The target is TAC, a phage tail assembly chaperone from Lactobacillaceae. The site considered here spans a strand, a helical face and an acidic loop, and the binder is a nanobody of 113 residues. Every structure is a model, and each effect on binding comes from a computed assessment of the interface rather than from experiment.

Target sequence: MSKVLGFKSFTLPINGKDEKFSFNMRFSELLDEFVKGTNNGITFEVGLKMVMSKLIMEESPIALRDILLVANHAVGGKLTVKTLNDYFEEDGTDLDALSQMVITNLEETRFTSKVVAAVQKQAAAQ

Starting nanobody: QVQLQESGGGLVQAGGSLRLSCAASGNTRRLNLMGWYRQAPGKEREFVAAIFTGGGARYADSVKGRFTISRDNAKNTVYLQMNSLKPEDTAVYYCASFSGGYWGQGTQVTVSS

Predicted starting complex, target first:
Amino acid sequence: MSKVLGFKSFTLPINGKDEKFSFNMRFSELLDEFVKGTNNGITFEVGLKMVMSKLIMEESPIALRDILLVANHAVGGKLTVKTLNDYFEEDGTDLDALSQMVITNLEETRFTSKVVAAVQKQAAAQ
Amino acid sequence: QVQLQESGGGLVQAGGSLRLSCAASGNTRRLNLMGWYRQAPGKEREFVAAIFTGGGARYADSVKGRFTISRDNAKNTVYLQMNSLKPEDTAVYYCASFSGGYWGQGTQVTVSS
């Protein structure tokens, strides 16, 4: 089984089902729609930086959830906010590990790697 | 890049036990969530069990109470203890790194009636 270079993906077992997440072009489209719907008039790059800053610097579970939701829908998944909230609340769900999984994949994805690197550099300078 | 090597498969009678091991090497940032899938002939691959670095485990309903997943982070190795095995558990078992979709080559488990 080979991986598509430049478009990273991963899976999580949620409710006994293998849910897929991808940071493909569709993810970028959906994230752009998401950030513009919640932050009027901002560019995609600014919106992505805001979301990544919340994930990396603030360790926001809401940012993590929203990225996972968009990445699941990018591959035709049907996860909801409720399903992800319930999953986050389950005993044994490791939010730090999930955050690191997301960050690692975004670092290795061609459309997001520069923004992630910039935010990581900013975080290290604090 | 992650390399995953399964071991411990074999032939066992129904009601018996086997312990699978999976040694991981390579990019340790990809080992946050590891586990097992299985695929029986003519069937789709299905999730079996997964375990986070911190020890939180998840199981498919079909194996709860019979299978136990564990890990040794110092050795980057994941284990699947399979008890009370049934013929329906017969499959190729694949070790997985969920963080990037890495898979081993699989190990055959055959449970005879």
């Amino acid at each position: 089984m080979s991986k598509v270079l430049g478009f990273k993906s991963f899976t999580l077992p949620i409710n006994g089902k293998d849910e897929k997440f991808s940071f493909n072009m569709r993810f970028s489209e959906l994230l752009d729609e998401f950030v513009k719907g919640t932050n009027n008039g901002i560019t995609f790059e600014v919106g992505l930086k805001m979301v990544m800053s919340k994930l990396i610097m603030e360790e926001s579970p809401i940012a993590l959830r929203d990225i996972l939701l968009v990445a699941n829908h990018a591959v035709g998944g049907k996860l909801t906010v409720k399903t992800l909230n319930d999953y986050f609340e389950e005993d044994g769900t490791d939010l730090d590990a999930l955050s690191q999984m997301v960050i690692t994949n975004l670092e290795e994805t061609r459309f997001t790697s520069k923004v992630v690197a910039a935010v990581q550099k900013q975080a290290a300078a604090q | 890049q992650v390399q995953l090597q399964e071991s411990g498969g074999g032939l066992v009678q129904a009601g018996g036990s086997l312990r699978l091991s999976c040694a991981a090497s390579g990019n340790t940032r990809r080992l946050n969530l590891m586990g097992w899938y299985r695929q029986a002939p003519g069937k789709e691959r299905e999730f079996v069990a997964a375990i986070f670095t911190g020890g939180g485990a998840r199981y498919a309903d079909s194996v709860k109470g019979r299978f136990t997943i564990s890990r040794d982070n110092a050795k980057n190795t994941v284990y699947l203890q399979m008890n009370s095995l049934k013929p329906e558990d017969t499959a190729v078992y694949y070790c997985a790194s969920f963080s990037g979709g890495y898979w081993g080559q699989g190990t055959q488990v055959t449970v005879s009636s």

Residues are numbered sequentially along each chain, not by an antibody scheme. All mutations are in the binder, and each mutant is built on and compared with the incumbent, the best design so far.

Binding, given the CDR3 mutation of glycine 101 to alanine, is predicted to stay level. Glycine only grazes target Lys3 and Ser9, and alanine only Ser9, so the methyl group seems to find little to hold. Binder Arg29 stops packing on target Thr104. The starting design remains the incumbent.

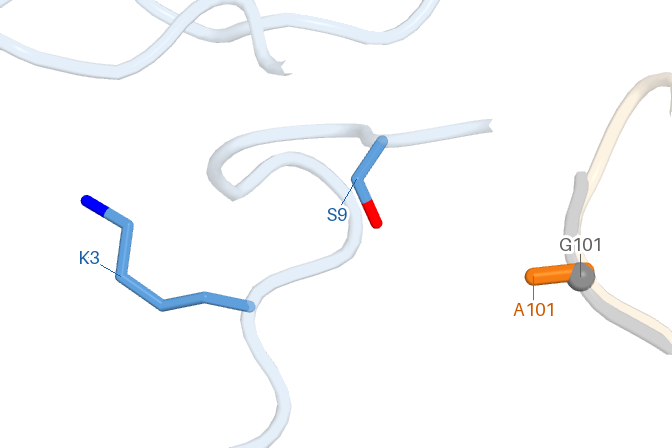
Glycine 101 to alanine near target Lys3 and Ser9, with the old side chain gray, the new orange and target residues blue. In every panel, a dashed line is a polar contact in that particular model; the text goes by what most predictions agree on, which may be fewer bonds.

Introducing asparagine 27 to glutamine with phenylalanine 52 to aspartate is expected to lower binding sharply, and no reliable pose emerges. Binder Asn27 merely brushes target Glu108, whereas Phe52 in CDR2 packs against target Asp94, Ala97 and Leu98. A carboxylate would plausibly suit this acidic, partly nonpolar patch poorly, although the mutations are not separated.

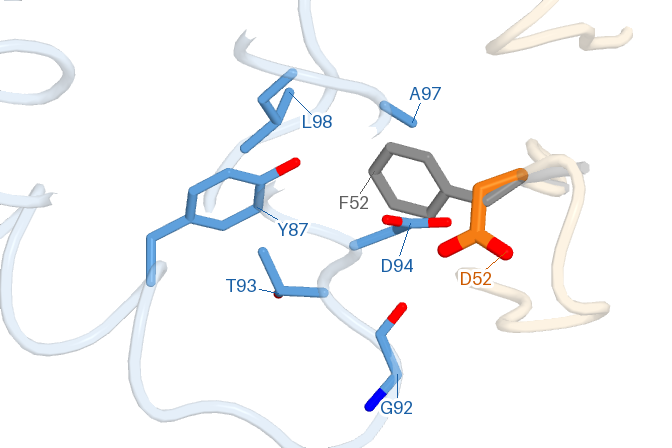
Phenylalanine 52 to aspartate, overlaid on the earlier pose, near target Asp94, Ala97 and Leu98.

Mutating leucine 33 to arginine and glycine 56 to tryptophan greatly weakens predicted binding, again without a credible pose. Binder Leu33 rests on target Met101, and Gly56 lies just within reach of target Gly92. Either a charge in a nonpolar contact or bulk beside the loop could be responsible.

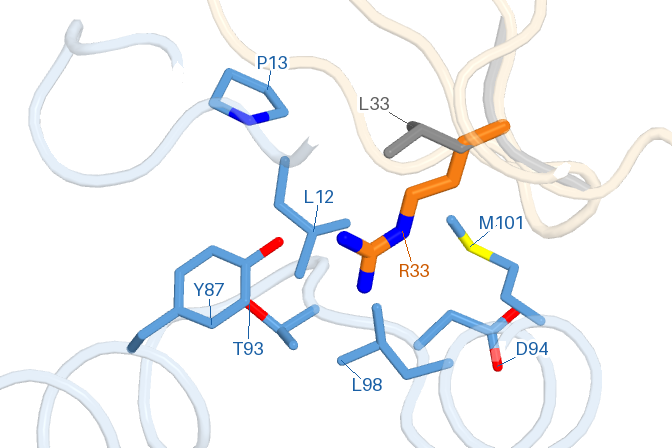
Leucine 33 to arginine, overlaid on the earlier pose, near target Leu12, Pro13 and Met101.

Binding, given glycine 54 to arginine in CDR2, is predicted to rise. Glycine scarcely reaches target Asp94, while arginine forms salt bridges with Asp94 and Asp96. Complementary charge probably helps in this setting, even as binder Arg29 loses its packing on target Thr104. This mutant becomes the incumbent.

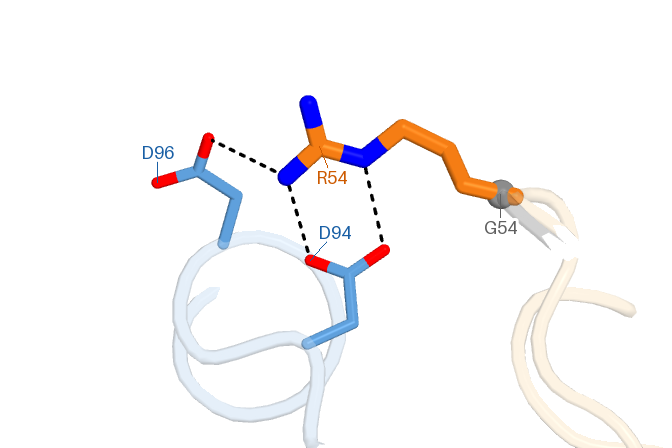
Glycine 54 to arginine beside target Asp94 and Asp96.

Introducing arginine 30 to lysine with phenylalanine 52 to isoleucine is expected to lower binding steeply, leaving the pose uncertain. Despite lying near the like-charged target Lys8, binder Arg30 packs on Thr104, hydrogen-bonds to Asn105 and pairs with Glu108. Lysine keeps the charge but not the guanidinium, and isoleucine lacks the flat ring that covers target Thr93, Asp94, Ala97 and Leu98. Either loss may matter.

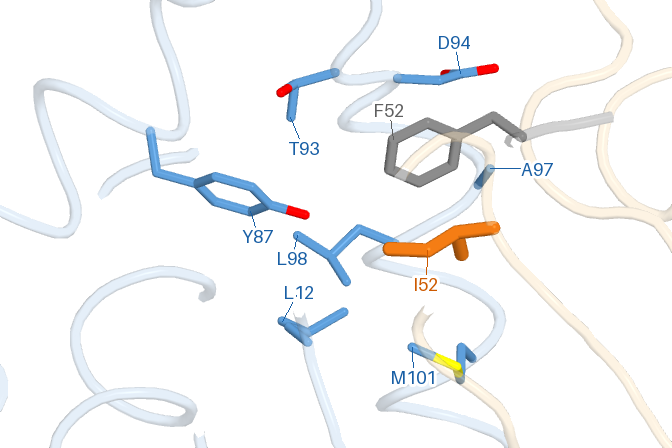
Phenylalanine 52 to isoleucine among target Thr93, Asp94, Ala97 and Leu98.

Mutating serine 99 to aspartate in CDR3 improves predicted binding. Both residues pack on target Met101 and hydrogen-bond through their backbone to Asn105, and binder Arg29 loses its hydrogen bond to target Thr104. The contacts do not explain the gain, but Asp99 is carried forward.

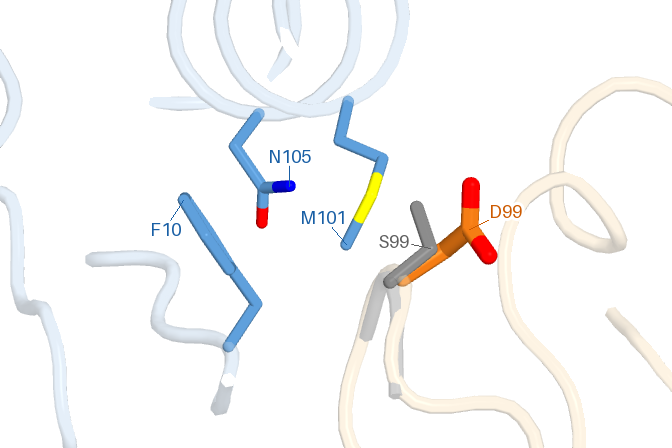
Serine 99 to aspartate near target Met101 and Asn105.

Binding, given phenylalanine 52 to arginine and phenylalanine 98 to tryptophan, is predicted to drop heavily, with no dependable pose. Arginine puts charge against the nonpolar target Ala97 and Leu98. Tryptophan enlarges a residue that packs on target Thr11 and Pro13 and shares a backbone hydrogen bond with Thr11. Their effects cannot be told apart.

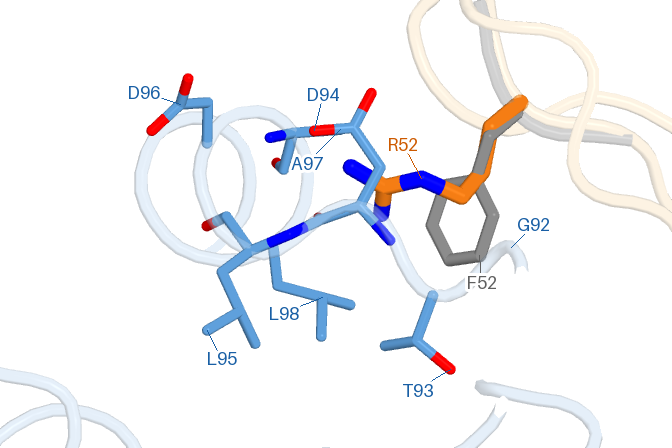
Phenylalanine 52 to arginine, overlaid on the earlier pose, near target Asp94, Ala97 and Leu98.

Introducing leucine 33 to isoleucine with aspartate 99 to glutamate is expected to lower binding greatly. Both positions still pack on target Met101, but Glu99 lacks the backbone hydrogen bond to Asn105. Binder Arg30 also stops packing on target Thr104, and binder Asn32 on target Ala97 and Met101. Small changes in branching or length apparently unsettle CDR1 on the helix.

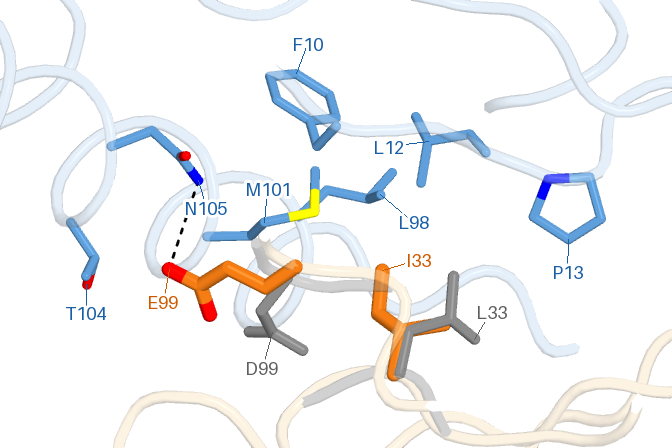
Leucine 33 to isoleucine and aspartate 99 to glutamate near target Met101 and Asn105.

Mutating tyrosine 59 to phenylalanine and phenylalanine 98 to isoleucine severely weakens predicted binding. Position 59 stays in marginal contact with target Gly16. Ile98, however, only skims target Phe10 and Thr11, forfeiting the packing and the backbone bond to Thr11. Binder Asp99 loses its bond to target Asn105, and binder Phe52 its packing on target Thr93. Disrupted backbone pairing with the strand is a likely contributor.

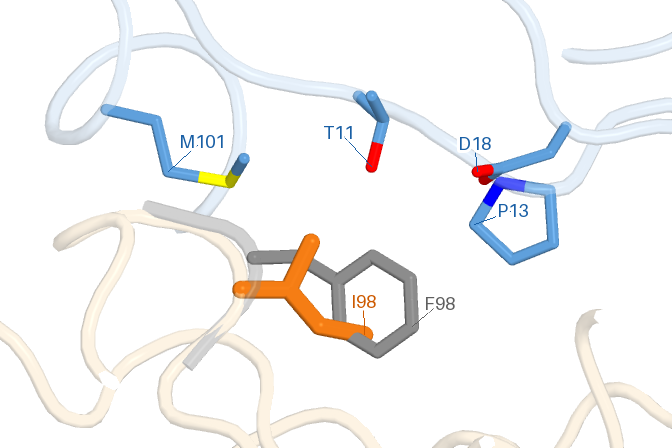
Phenylalanine 98 to isoleucine near target Thr11 and Pro13.

Binding, given leucine 33 to phenylalanine and arginine 54 to serine, is predicted to drop. The ring adds packing on target Leu12 and Pro13 to that on Met101. Serine trades the salt bridge with target Asp96 for hydrogen bonds to Asp94, and binder Tyr37 loses a hydrogen bond to target Thr11. Broader packing evidently does not ensure a better fit, and the incumbent stands.

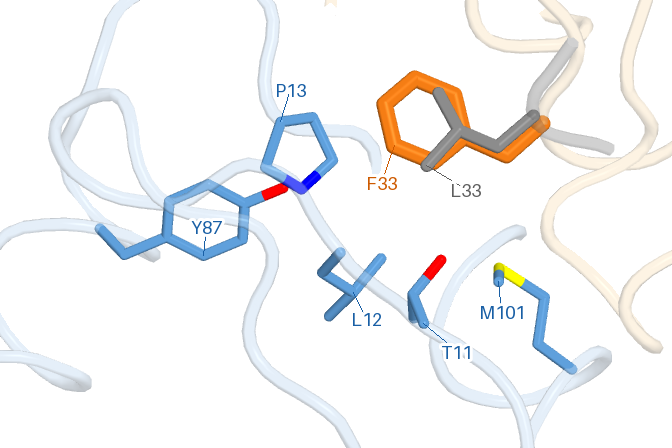
Leucine 33 to phenylalanine among target Leu12, Pro13 and Met101.

Introducing arginine 58 to lysine with phenylalanine 98 to asparagine is expected to raise binding. Lys58 keeps the salt bridge to target Glu90 and the hydrogen bond to Thr93, packs on Tyr87 and Thr93 instead of Pro13, and bonds to the Asp91 backbone. Asn98 gives up the ring's packing but preserves the backbone bond to target Thr11 and adds a side-chain one. Binder Asp99 now reaches target Asn105 through its side chain. Either mutation may supply the gain, and both enter the incumbent.

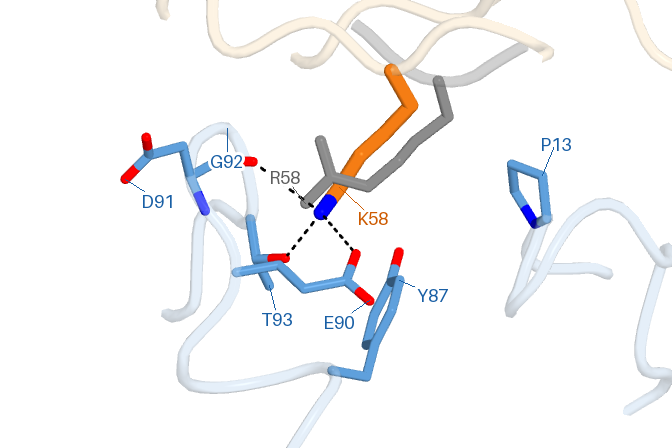
Arginine 58 to lysine beside target Tyr87, Glu90, Asp91 and Thr93.

Mutating arginine 54 to histidine and asparagine 98 to alanine has no clear effect on predicted binding. Histidine replaces the salt bridges to target Asp94 and Asp96 with hydrogen bonds and packing on Asp94. Alanine retains only the backbone bond to target Thr11. Unless the effects cancel, neither original side chain is essential. The incumbent is unchanged.

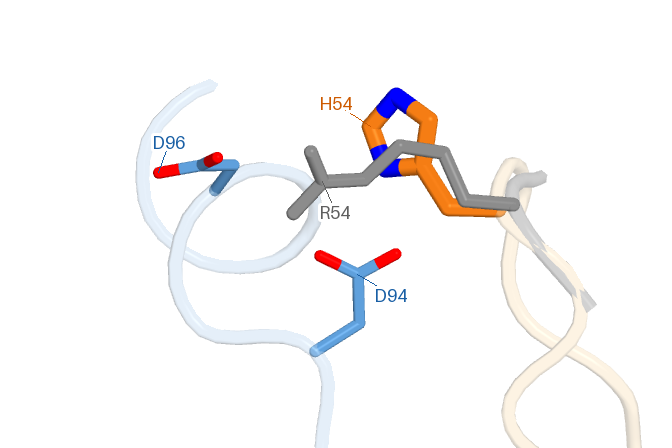
Arginine 54 to histidine beside target Asp94 and Asp96.

Binding, given asparagine 32 to phenylalanine in CDR1, is predicted to stay level. Asparagine packs only on target Met101, while the ring also covers Gln100 and Thr104. That gain may be offset elsewhere, since binder Leu33 loses target Leu12 and Met101, and binder Arg29 its salt bridge to target Glu107. The mutant is not adopted.

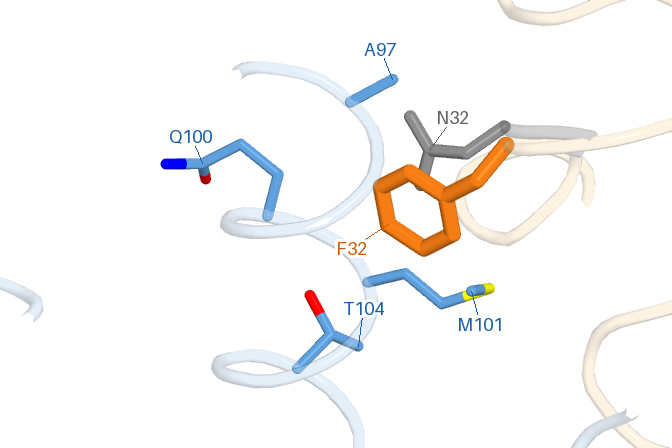
Asparagine 32 to phenylalanine against target Gln100, Met101 and Thr104.

Introducing asparagine 32 to phenylalanine with arginine 54 to glycine is expected to raise binding. The ring covers the same helical patch, and Gly54 exchanges the salt bridges for a backbone hydrogen bond to target Asp94. Binder Leu33 leaves target Met101 but keeps Leu12. Because Phe32 alone is neutral, restoring glycine makes the difference in this background, perhaps by letting CDR2 settle alongside the new ring. Both mutations are carried forward.

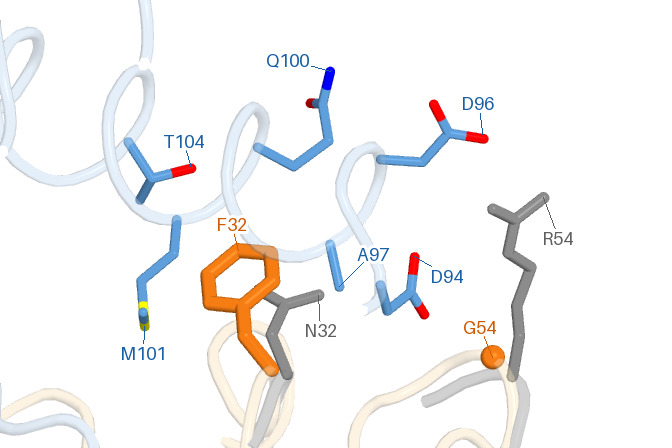
Asparagine 32 to phenylalanine and arginine 54 to glycine, with target Asp94, Asp96, Gln100, Met101 and Thr104.

Mutating leucine 33 to isoleucine and glycine 54 to threonine greatly weakens predicted binding. Ile33 packs on target Met101 instead of Leu12. Threonine packs on target Asp94 and bonds to it through its side chain instead of its backbone, while binder Phe52 shifts from target Gly92 to Thr93. Both new residues branch near the backbone, which may be hard to accommodate here.

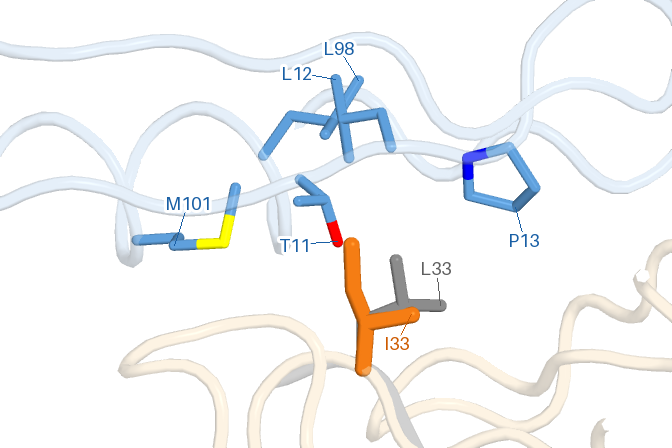
Leucine 33 to isoleucine near target Leu12 and Met101.

Binding, given phenylalanine 32 to proline and alanine 57 to tryptophan, is predicted to drop. Proline keeps target Met101 but uncovers Gln100 and Thr104. Trp57 makes a backbone hydrogen bond with target Gly92, which alanine only approaches, yet binder Phe52 loses Gly92 and binder Lys58 its bond to target Asp91. The new bond seems insufficient compensation, and the incumbent stands.

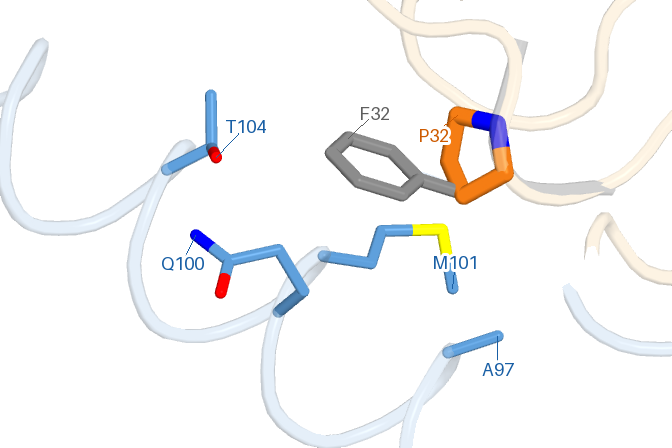
Phenylalanine 32 to proline near target Gln100, Met101 and Thr104.

The best design overall is therefore the mutant pairing Phe32 with the restored Gly54, and it also carries Lys58, Asn98 and Asp99. Its interface is modelled with confidence, and its predicted binding far exceeds that of the start.

Final nanobody: QVQLQESGGGLVQAGGSLRLSCAASGNTRRLFLMGWYRQAPGKEREFVAAIFTGGGAKYADSVKGRFTISRDNAKNTVYLQMNSLKPEDTAVYYCASNDGGYWGQGTQVTVSS

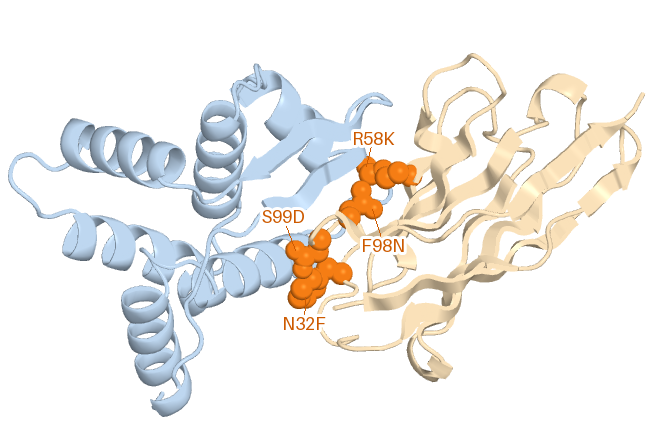
The final complex, with the target pale blue, the binder pale orange and side chains that differ from the start as orange spheres.

Against the target's helix, the predictions favor aromatic rings at binder position 52, over Ala97 and Leu98, and at position 32, over Gln100, Met101 and Thr104, the latter when paired with Gly54. Binder Arg30 pairs with target Glu108, and the short, acidic Asp99 meets target Met101 and Asn105. The acidic loop suits lysine at binder position 58, facing target Glu90, whereas positive charge at position 54 helps only in some backgrounds.

Along the strand, the models favor a residue at binder position 98 that preserves the backbone bond to target Thr11, as asparagine does. Binder Leu33 rests on target Leu12, Gly100 bonds to target Ser9, and the framework residues Tyr37 and Phe47 meet target Asp18 and Pro13. The predictions argue against replacing binder Phe52 or Leu33, lengthening Asp99, or placing isoleucine at position 98, with the caution that each is tested only alongside another mutation.